# A helical minibinder against a head-tail adaptor protein

The starting design is a 91-residue helical minibinder that sits against the head-tail adaptor protein from Eubacteriales Family XIII. Incertae Sedis. Every structure and binding effect described here is predicted by computation rather than measured.

Target sequence, possibly one domain of the protein: MNIGKLDSKIKIYKQTIGTNELGEQQPEETLLKTIWAAVSPRTGSMMNGRAADVMLSKTTHCIAIRAEEASDITVDCLIRWNDLNEKEHLFDVDYVLPPTRKSRFTEVYVQEVV

Starting binder: SVEERLAEQLRRVLAKVVGELGDEWVRRLEEVIERAEEPAELIKEIQELMFSMGAPMELQFSMVPILKGLMKRGVSVERMKEILRRELARA

This is the structural model for those sequences.
């Protein structure tokens, strides 16, 4: 992961269950925040053959963020990001790597929703 | 049922974590279970506990998808706690 440059904006949403005017439950998204990030496609070559590969085999992207942004990101969040071609990507959060006191950055592992 | 398949998978992972981290893991996990109020909060706190106690990453990556699977099926936090307590006792 190249984390020397957080050059993309991402929008982080919390999923909730809303009720429409007919009383039916439907998914809702509430914007939590918009932050700078580095969005990278995940390739198998960076993970080597560790046992972690089982969970991460479904992960499509790794998103680097500043460590202070991690505390309110949870596995029920969705992330939206527009790439350089203006294509919107929607991500489901799989795992937020806990930041350490020494680290200025951490990583969020996500699956793209097709 | 899918919930009971996930619970059986959870028991197997919990047994491995008990083998790695011992009774201190069980004690601290029970505290996390007691205080968490939402499914995503419960998952985050369990993951962070495993991380802080030095659990092998493979166990963390096994645990989180199981718990997320329960959450995505709409299992309440109280039901998740019941499942965790039950399977921890059997681990």
């Amino acid at each position: 992961m190249n984390i020397g440059k957080l050059d993309s904006k991402i929008k982080i949403y919390k999923q909730t269950i809303g009720t429409n005017e007919l009383g039916e439950q439907q998914p809702e998204e509430t914007l939590l925040k918009t932050i700078w990030a580095a969005v990278s496609p995940r390739t198998g070559s960076m993970m080597n053959g560790r046992a972690a590969d089982v969970m991460l085999s479904k992960t499509t992207h790794c998103i680097a963020i500043r460590a202070e942004e991690a505390s309110d990101i949870t596995v029920d969040c969705l992330i939206r990001w527009n790439d350089l071609n203006e294509k919107e990507h929607l991500f489901d959060v799989d795992y937020v790597l806990p930041p350490t006191r020494k680290s200025r950055f951490t990583e969020v592992y996500v699956q793209e929703v097709v | 049922s899918v919930e009971e398949r996930l619970a059986e998978q959870l028991r197997r992972v919990l047994a491995k974590v008990v083998g790695e981290l011992g009774d201190e893991w069980v004690r601290r996990l029970e505290e996390v279970i007691e205080r968490a109020e939402e499914p995503a909060e419960l998952i985050k706190e369990i993951q962070e506990l495993m991380f802080s106690m030095g659990a092998p990453m493979e166990l963390q990556f096994s645990m989180v998808p199981i718990l997320k699977g329960l959450m995505k099926r709409g299992v309440s936090v109280e039901r998740m706690k019941e499942i965790l307590r039950r399977e921890l006792a059997r681990a």

Binder helices 3 and 4 form the interface. On helix 3, Lys44 and Gln47 hydrogen bond to the target backbone, and Phe51 rests on target Pro98. On helix 4, Phe61 lies against target Ala52, Met55, Leu56 and Tyr95, while Lys68 and Lys72 meet an acidic strand carrying target Asp92 and Asp94.

Each step swaps binder residues in the parent, meaning the best design so far.

## The contact faces of helices 3 and 4

Step 1 swaps isoleucine 43 to methionine, lysine 44 to serine, glutamine 60 to methionine and phenylalanine 61 to leucine. This binder is predicted to underperform the parent by a wide margin. The original residues touch target Val75, the backbone of Ala70 and Ile73, and the patch around Tyr95. The variant cannot be placed reliably, so the loss cannot be traced to one swap.

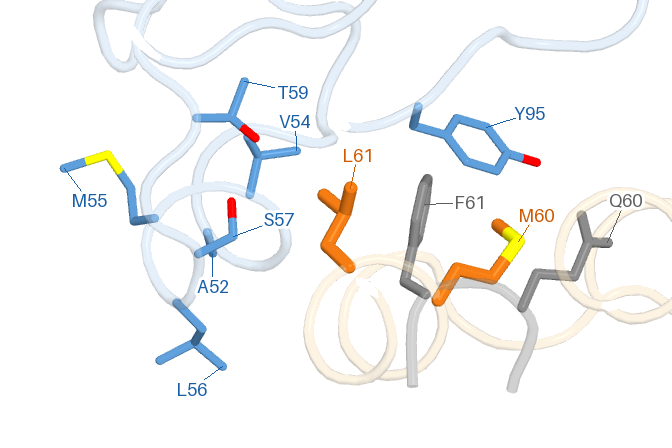
Phenylalanine 61 to leucine and glutamine 60 to methionine, with old side chains gray, new ones orange, and target residues including Met55, Leu56 and Tyr95 blue. Throughout, dashed lines are the polar contacts of just the one model drawn; the text goes by what most predictions agree on, which may be fewer bonds.

Step 2 sets lysine 44 to glutamine and phenylalanine 51 to leucine against the parent, and computed binding is far inferior. No dependable pose emerges. Glutamine may miss the target backbone that lysine reaches, and leucine offers target Pro98 no aromatic face.

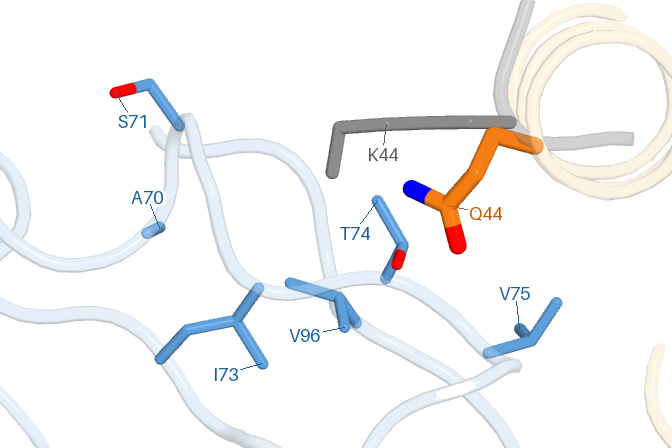
Lysine 44 to glutamine, near target Ala70, Ser71 and Ile73.

If step 3 swaps glutamine 60 to histidine, phenylalanine 61 to tyrosine, lysine 68 to arginine and methionine 71 to glutamine, binding is expected to fall sharply. Arginine keeps the charge that pairs with target Asp92 and Asp94, but its broad tip may fit poorly. The pose is uncertain, and the other swaps could matter as much. The starting design remains the parent.

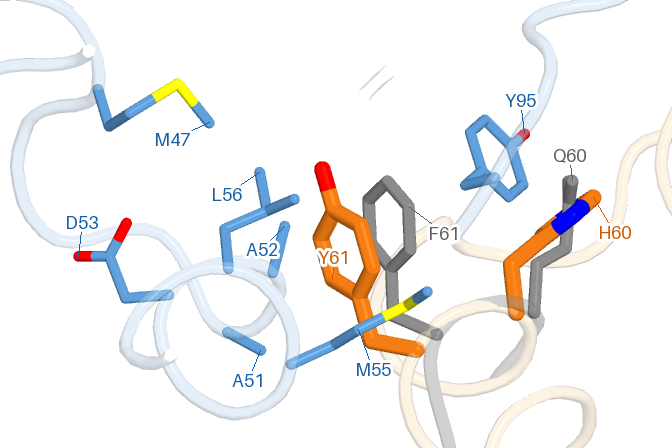
Phenylalanine 61 to tyrosine and glutamine 60 to histidine, laid onto the parent's pose near target Met55, Leu56 and Tyr95.

In step 4, the binder with serine 62 to alanine and proline 65 to alanine is predicted to outbind the parent by far. Ser62 has no lasting contact, whereas Ala62 grazes target Ala51. Ala65 touches target Met55 more lightly than proline does. These contacts hardly explain the gain. A steadier helix 4 might, since alanine favors helices and proline interrupts their backbone hydrogen bonds. Both swaps carry forward.

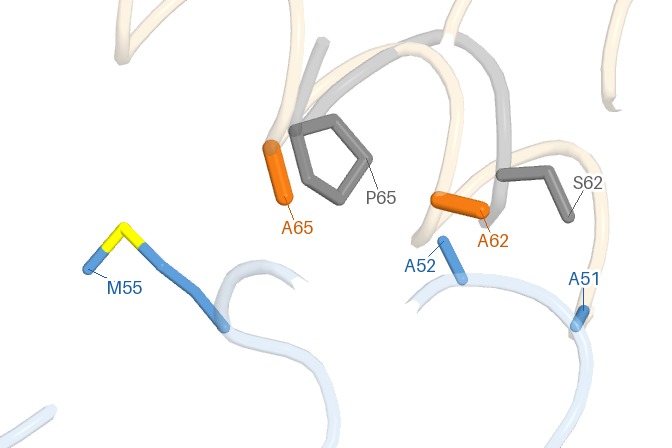
Proline 65 to alanine and serine 62 to alanine, near target Ala51, Ala52 and Met55.

Step 5 compares alanine 40 to glutamate, lysine 44 to histidine, glutamate 58 to lysine and valine 64 to glutamine with this new parent, and modelled binding is much weaker. The variant has no trustworthy placement. In the parent, Ala40 sits against target Asp76, where glutamate could be repelled, and Lys44 bonds to the backbone of target Ile73, which histidine may not reach.

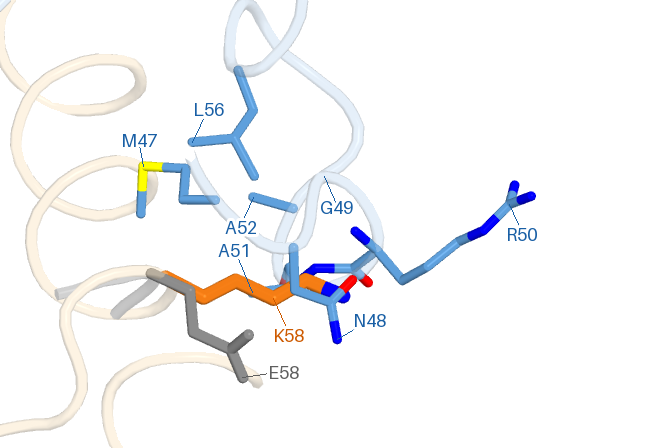
Glutamate 58 to lysine, laid onto the parent's pose near target Asn48, Arg50 and Ala51.

## The target's Tyr95–Pro98 stretch and the binder's periphery

With leucine 6 to valine, glutamine 9 to histidine, glutamine 47 to phenylalanine and methionine 57 to leucine in step 6, predicted binding drops steeply. Phe47 meets target Leu97 and Pro98 but cannot replace glutamine's hydrogen bond to the Val96 backbone. Position 57 shifts from target Tyr95 to Ala52, and binder Lys44 and Gln60 lose their hydrogen bonds. Positions 6 and 9 stay out of contact. The added packing apparently does not repay the lost polar links.

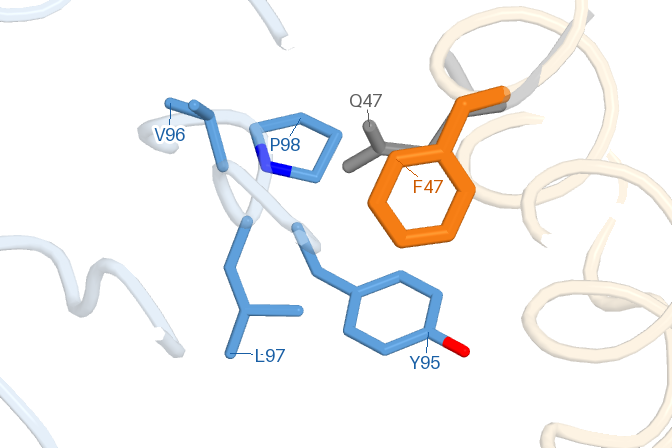
Glutamine 47 to phenylalanine, beside target Tyr95 through Pro98.

The step 7 binder, with glutamate 48 to threonine, phenylalanine 51 to asparagine, glutamate 58 to alanine and lysine 72 to histidine, is computed to fall far short of the parent. Its pose is unresolved. Plausible costs include removing the ring that covers target Pro98 and the charge that pairs with target Asp92.

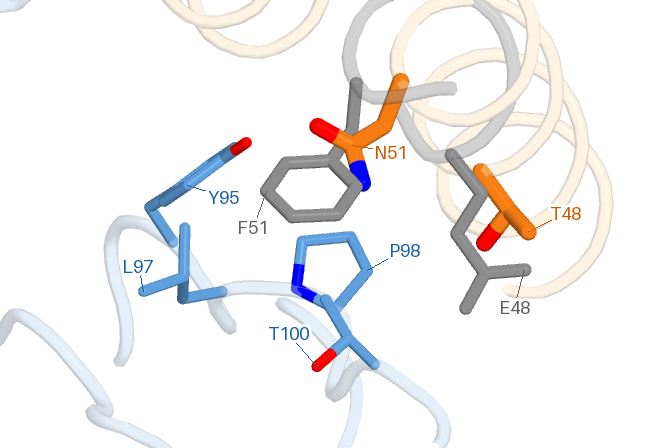
Phenylalanine 51 to asparagine and glutamate 48 to threonine, near target Pro98 and Thr100.

Step 8 sets glutamine 9 to glutamate and arginine 12 to glutamate against the parent, and predicted binding is about the same. Neither helix 1 position holds a contact before or after, which probably explains why the added negative charge matters little. The swaps are not kept.

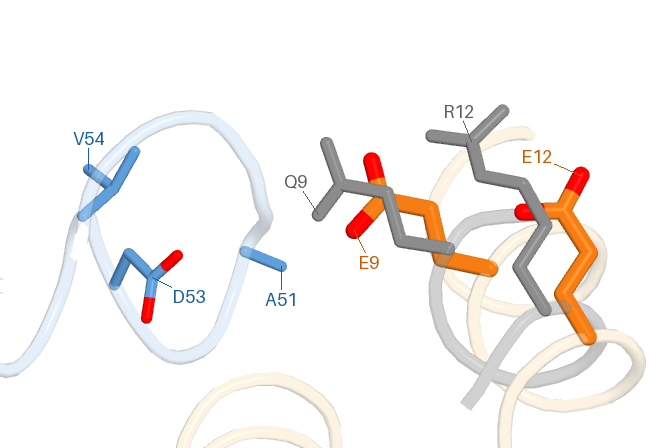
Glutamine 9 and arginine 12 to glutamate, with target Ala51, Asp53 and Val54.

## The polar contacts and their surroundings

If step 9 swaps glutamine 60 to methionine and lysine 68 to isoleucine, modelled binding goes far down. Met60 gives up the hydrogen bond to target Tyr95. Lys68 forms salt bridges with target Asp92 and Asp94 and bonds to the Val93 backbone, whereas Ile68 lies against target Tyr95, Leu97 and Tyr109 in a different pose. This suggests that the polar contacts help fix where the binder docks.

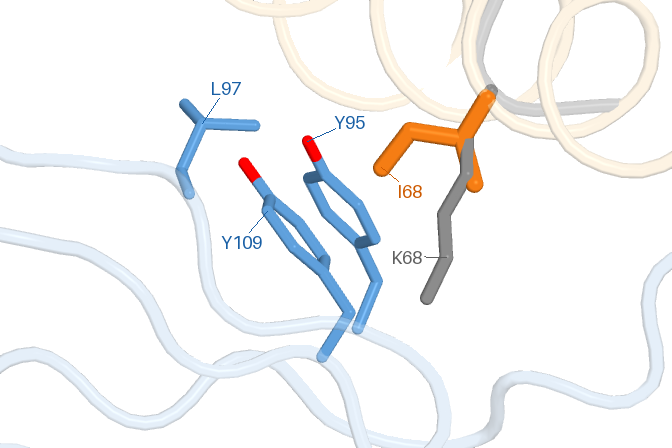
Lysine 68 to isoleucine, with the parent laid onto the variant's pose near target Tyr95, Leu97 and Tyr109.

In step 10, the binder with glutamine 9 to alanine, lysine 44 to arginine, glutamate 48 to glutamine and glutamine 60 to alanine is expected to underperform the parent badly. No clear docking results. Arginine may not fit lysine's place beside target Ser71 and Ile73, and an alanine side chain cannot hydrogen bond to target Tyr95, but neither effect is isolated.

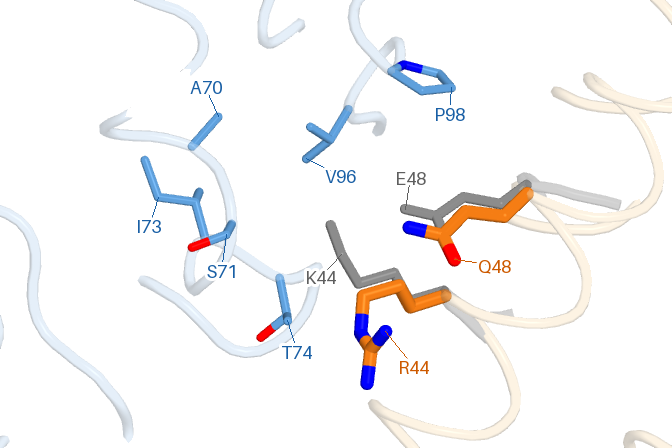
Lysine 44 to arginine and glutamate 48 to glutamine, near target Ser71, Ile73 and Pro98.

Step 11 compares glutamine 9 to arginine, lysine 16 to isoleucine, phenylalanine 51 to glutamine and lysine 68 to glutamine with the parent, and computed binding is far inferior. The placement is again unreliable. Positions 9 and 16 have no lasting contacts in the parent, so likelier causes are the missing ring at target Pro98 and the missing charge at target Asp92 and Asp94.

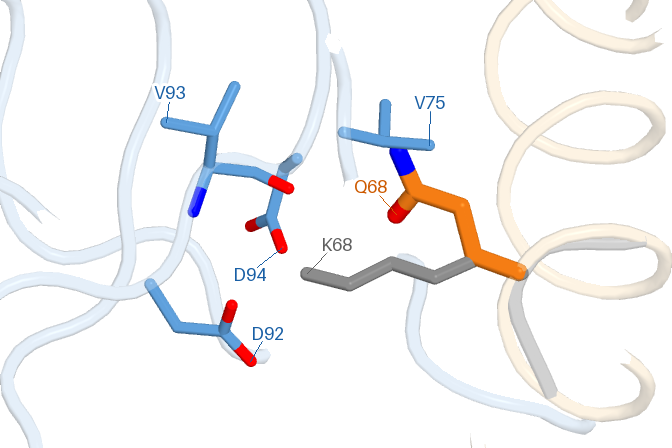
Lysine 68 to glutamine, laid onto the parent's pose near target Val75, Asp92 and Asp94.

When step 12 applies glutamine 9 to glutamate and methionine 80 to leucine, predicted binding stays roughly flat. These positions, on helices 1 and 5, remain off the interface. Binder Ala65 settles more fully against target Met55 without evident benefit. The step 4 design remains the parent.

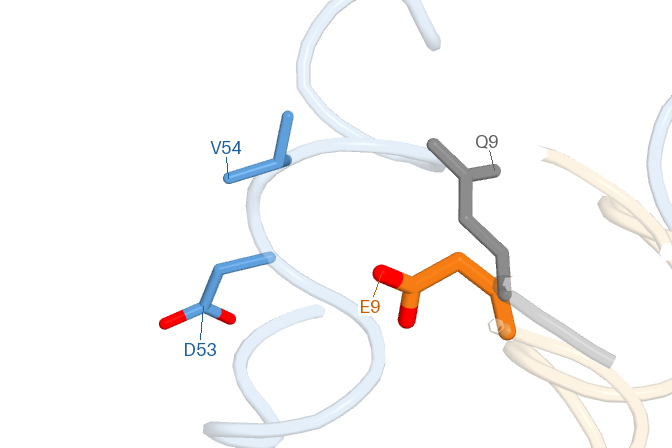
Glutamine 9 to glutamate, with target Asp53 and Val54.

## The hydrophobic patch and its flanks

The step 13 binder, with valine 13 to tyrosine, glutamine 60 to tryptophan, phenylalanine 61 to methionine and alanine 62 to methionine, is predicted to underperform the parent. Trp60 trades the hydrogen bond to target Tyr95 for packing against Leu97 and Pro98. Met61 keeps target Leu56 and Tyr95, adding a backbone hydrogen bond to the latter, and Met62 reaches target Met55. Binder Tyr13 stays out of contact. However, binder Gln47 and Met57 stop packing against target Tyr95, so the added bulk may displace existing contacts.

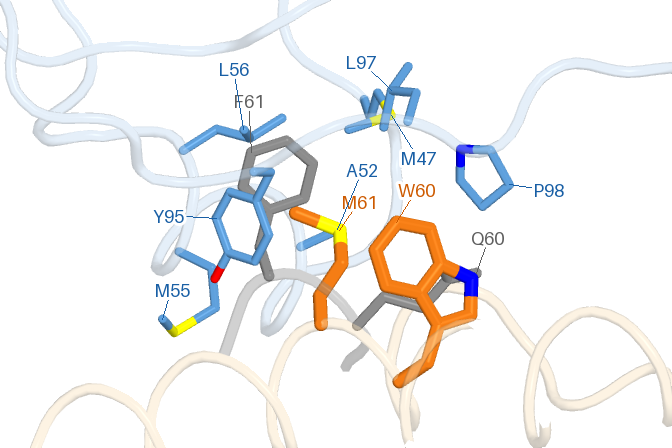
Phenylalanine 61 to methionine and glutamine 60 to tryptophan, near target Leu56, Tyr95, Leu97 and Pro98.

Step 14 sets glutamine 9 to glutamate, arginine 12 to glutamate, glutamate 48 to leucine and methionine 57 to glutamine against the parent, and modelled binding is superior. Leu48 rests on target Pro98, a nonpolar ring that glutamate only brushes. Position 57 leaves target Tyr95 and grazes Leu97. Binder Val64 now packs against that tyrosine, while Gln60 loses its hydrogen bond to it. The helix 1 swaps are neutral in step 8, so the gain probably comes from position 48, 57 or both. All four swaps carry forward.

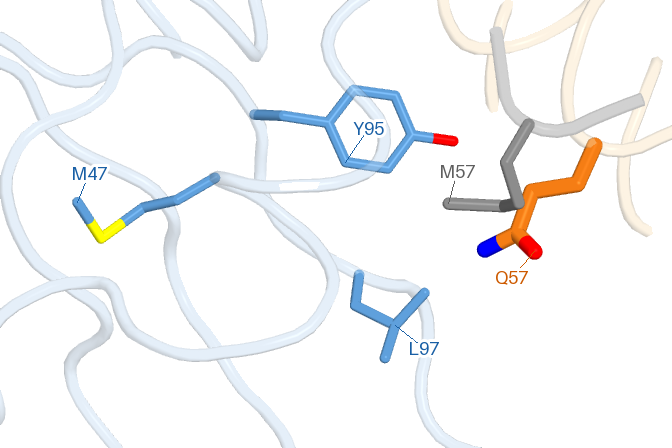
Methionine 57 to glutamine, near target Met47, Tyr95 and Leu97.

If step 15 swaps lysine 44 to methionine and phenylalanine 61 to leucine, binding is expected to drop heavily. Met44 still touches target Thr74 but lacks the amine that bonds to the backbone of Ala70 and Ile73. The smaller Leu61 retains target Leu56 and Tyr95 but loses Met55. A new hydrogen bond from binder Glu9 to the backbone of target Ala51 does not appear to compensate.

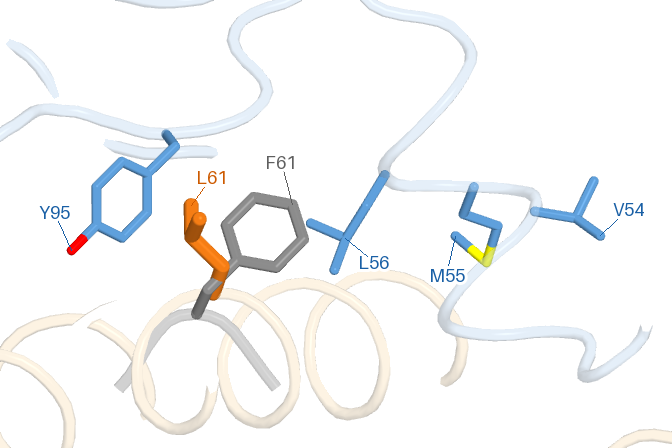
Phenylalanine 61 to leucine, near target Met55, Leu56 and Tyr95.

In step 16, the binder with lysine 44 to leucine and lysine 72 to leucine is computed to trail the parent by far. It finds no convincing pose. Leucine supplies neither Lys44's hydrogen bonds nor Lys72's salt bridge to target Asp92, so both sites probably lose their grip.

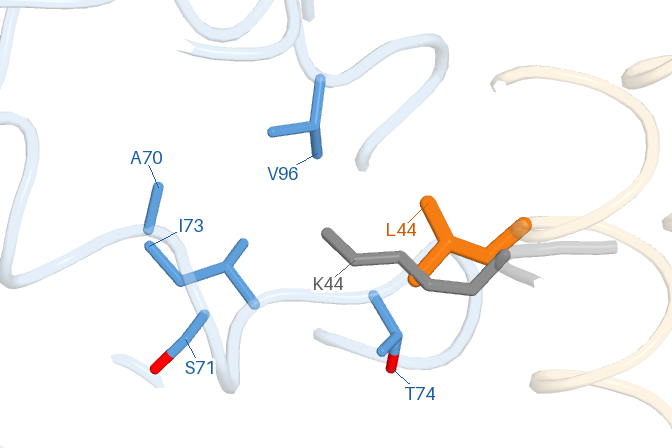
Lysine 44 to leucine, near target Ala70, Ile73 and Thr74.

Step 17 compares glutamine 47 to phenylalanine and valine 64 to isoleucine with the parent, and predicted binding is far inferior. Phe47 keeps contact with target Pro98 but forfeits hydrogen bonds to Tyr95 and the Val96 backbone. Position 64 moves from target Tyr95 to Met55. Binder Lys44 switches backbone partners from target Ala70 and Ile73 to Ser71, suggesting that the larger residues shift the binder's seating.

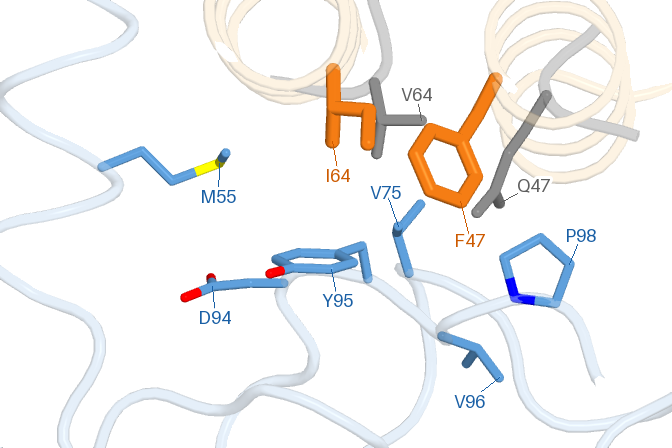
Glutamine 47 to phenylalanine and valine 64 to isoleucine, near target Met55, Tyr95, Val96 and Pro98.

With valine 64 to serine and alanine 65 to glycine in step 18, computed binding falls sharply. Ser64 only skims target Asp94 and Tyr95, and Gly65 loses target Met55. Binder Phe61 also leaves that methionine and gains target Tyr109. Binder Gln47 loses its bond to target Val96, although Gln60 returns to target Tyr95. Reduced nonpolar surface and a more flexible helix are both plausible causes.

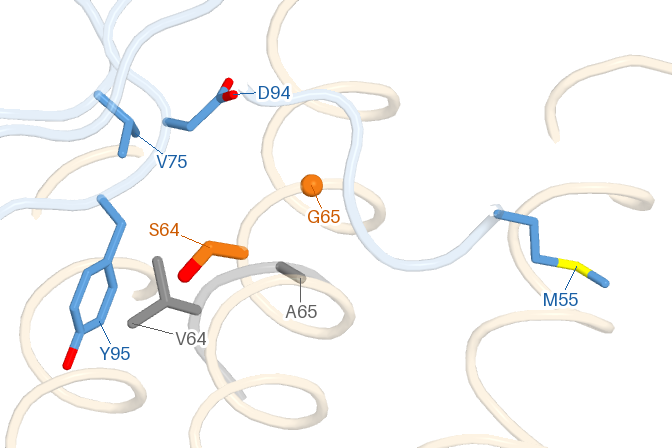
Valine 64 to serine and alanine 65 to glycine, near target Met55, Asp94 and Tyr95.

The step 19 binder, with glutamine 47 to isoleucine and leucine 48 to phenylalanine, is predicted to underperform the parent greatly. Ile47 loses glutamine's hydrogen bonds and scarcely reaches target Tyr95. Phe48, though larger than leucine, makes only glancing contact with target Pro98. New hydrogen bonds from binder Lys44 to the target Ser71 backbone and from binder Gln60 to target Tyr95 seem poor substitutes.

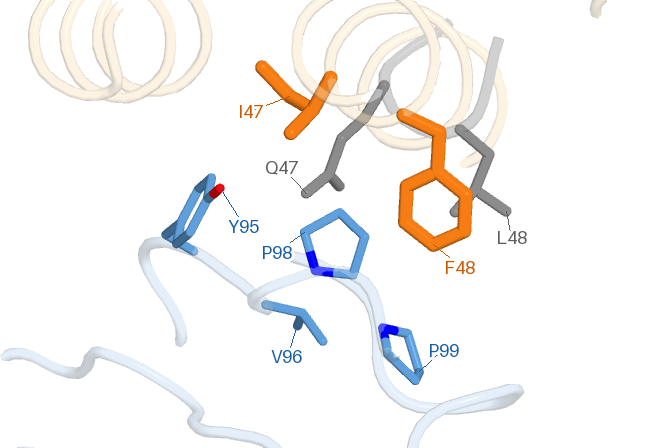
Glutamine 47 to isoleucine and leucine 48 to phenylalanine, near target Tyr95, Val96 and Pro98.

## The interface as a whole

The best design comes from step 14 and is predicted to bind far better than the start, with a confidently modelled interface. It carries glutamine 9 and arginine 12 to glutamate, glutamate 48 to leucine, methionine 57 to glutamine, and serine 62 and proline 65 to alanine.

Final binder: SVEERLAEELREVLAKVVGELGDEWVRRLEEVIERAEEPAELIKEIQLLMFSMGAPQELQFAMVAILKGLMKRGVSVERMKEILRRELARA

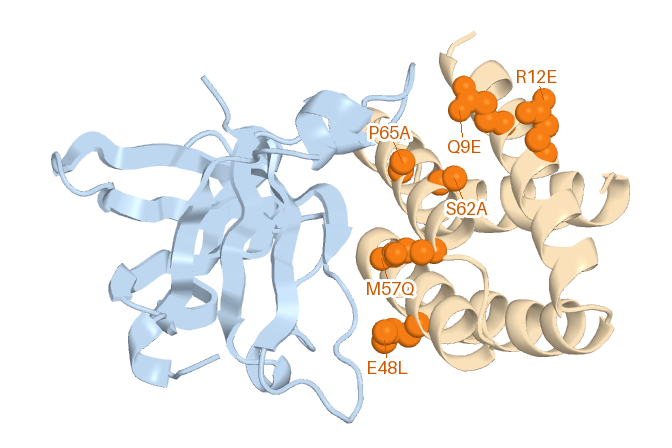
The final complex, with the target pale blue, the binder pale orange and side chains that differ from the start as orange spheres.

The predictions favor specific polar anchors: binder Lys44 at the backbone of target Ala70 and Ile73, Gln47 at target Tyr95 and Val96, and Lys68 and Lys72 at the target's acidic strand. Around these, they favor fitted nonpolar side chains: binder Leu48 and Phe51 over target Pro98, Ile43 and Met71 against target Val75, and Phe61, Val64 and Ala65 across the target's Met55, Leu56 and Tyr95 patch. Binder Gln60's hydrogen bond appears dispensable, and positions 9, 12 and 80 tolerate some change.

Because every step combines swaps, these individual preferences remain inferences. Together, the predictions argue against replacing the anchors, even with arginine in place of lysine, against crowding target Tyr95 with bulkier residues, and against proline or glycine at binder position 65 in helix 4.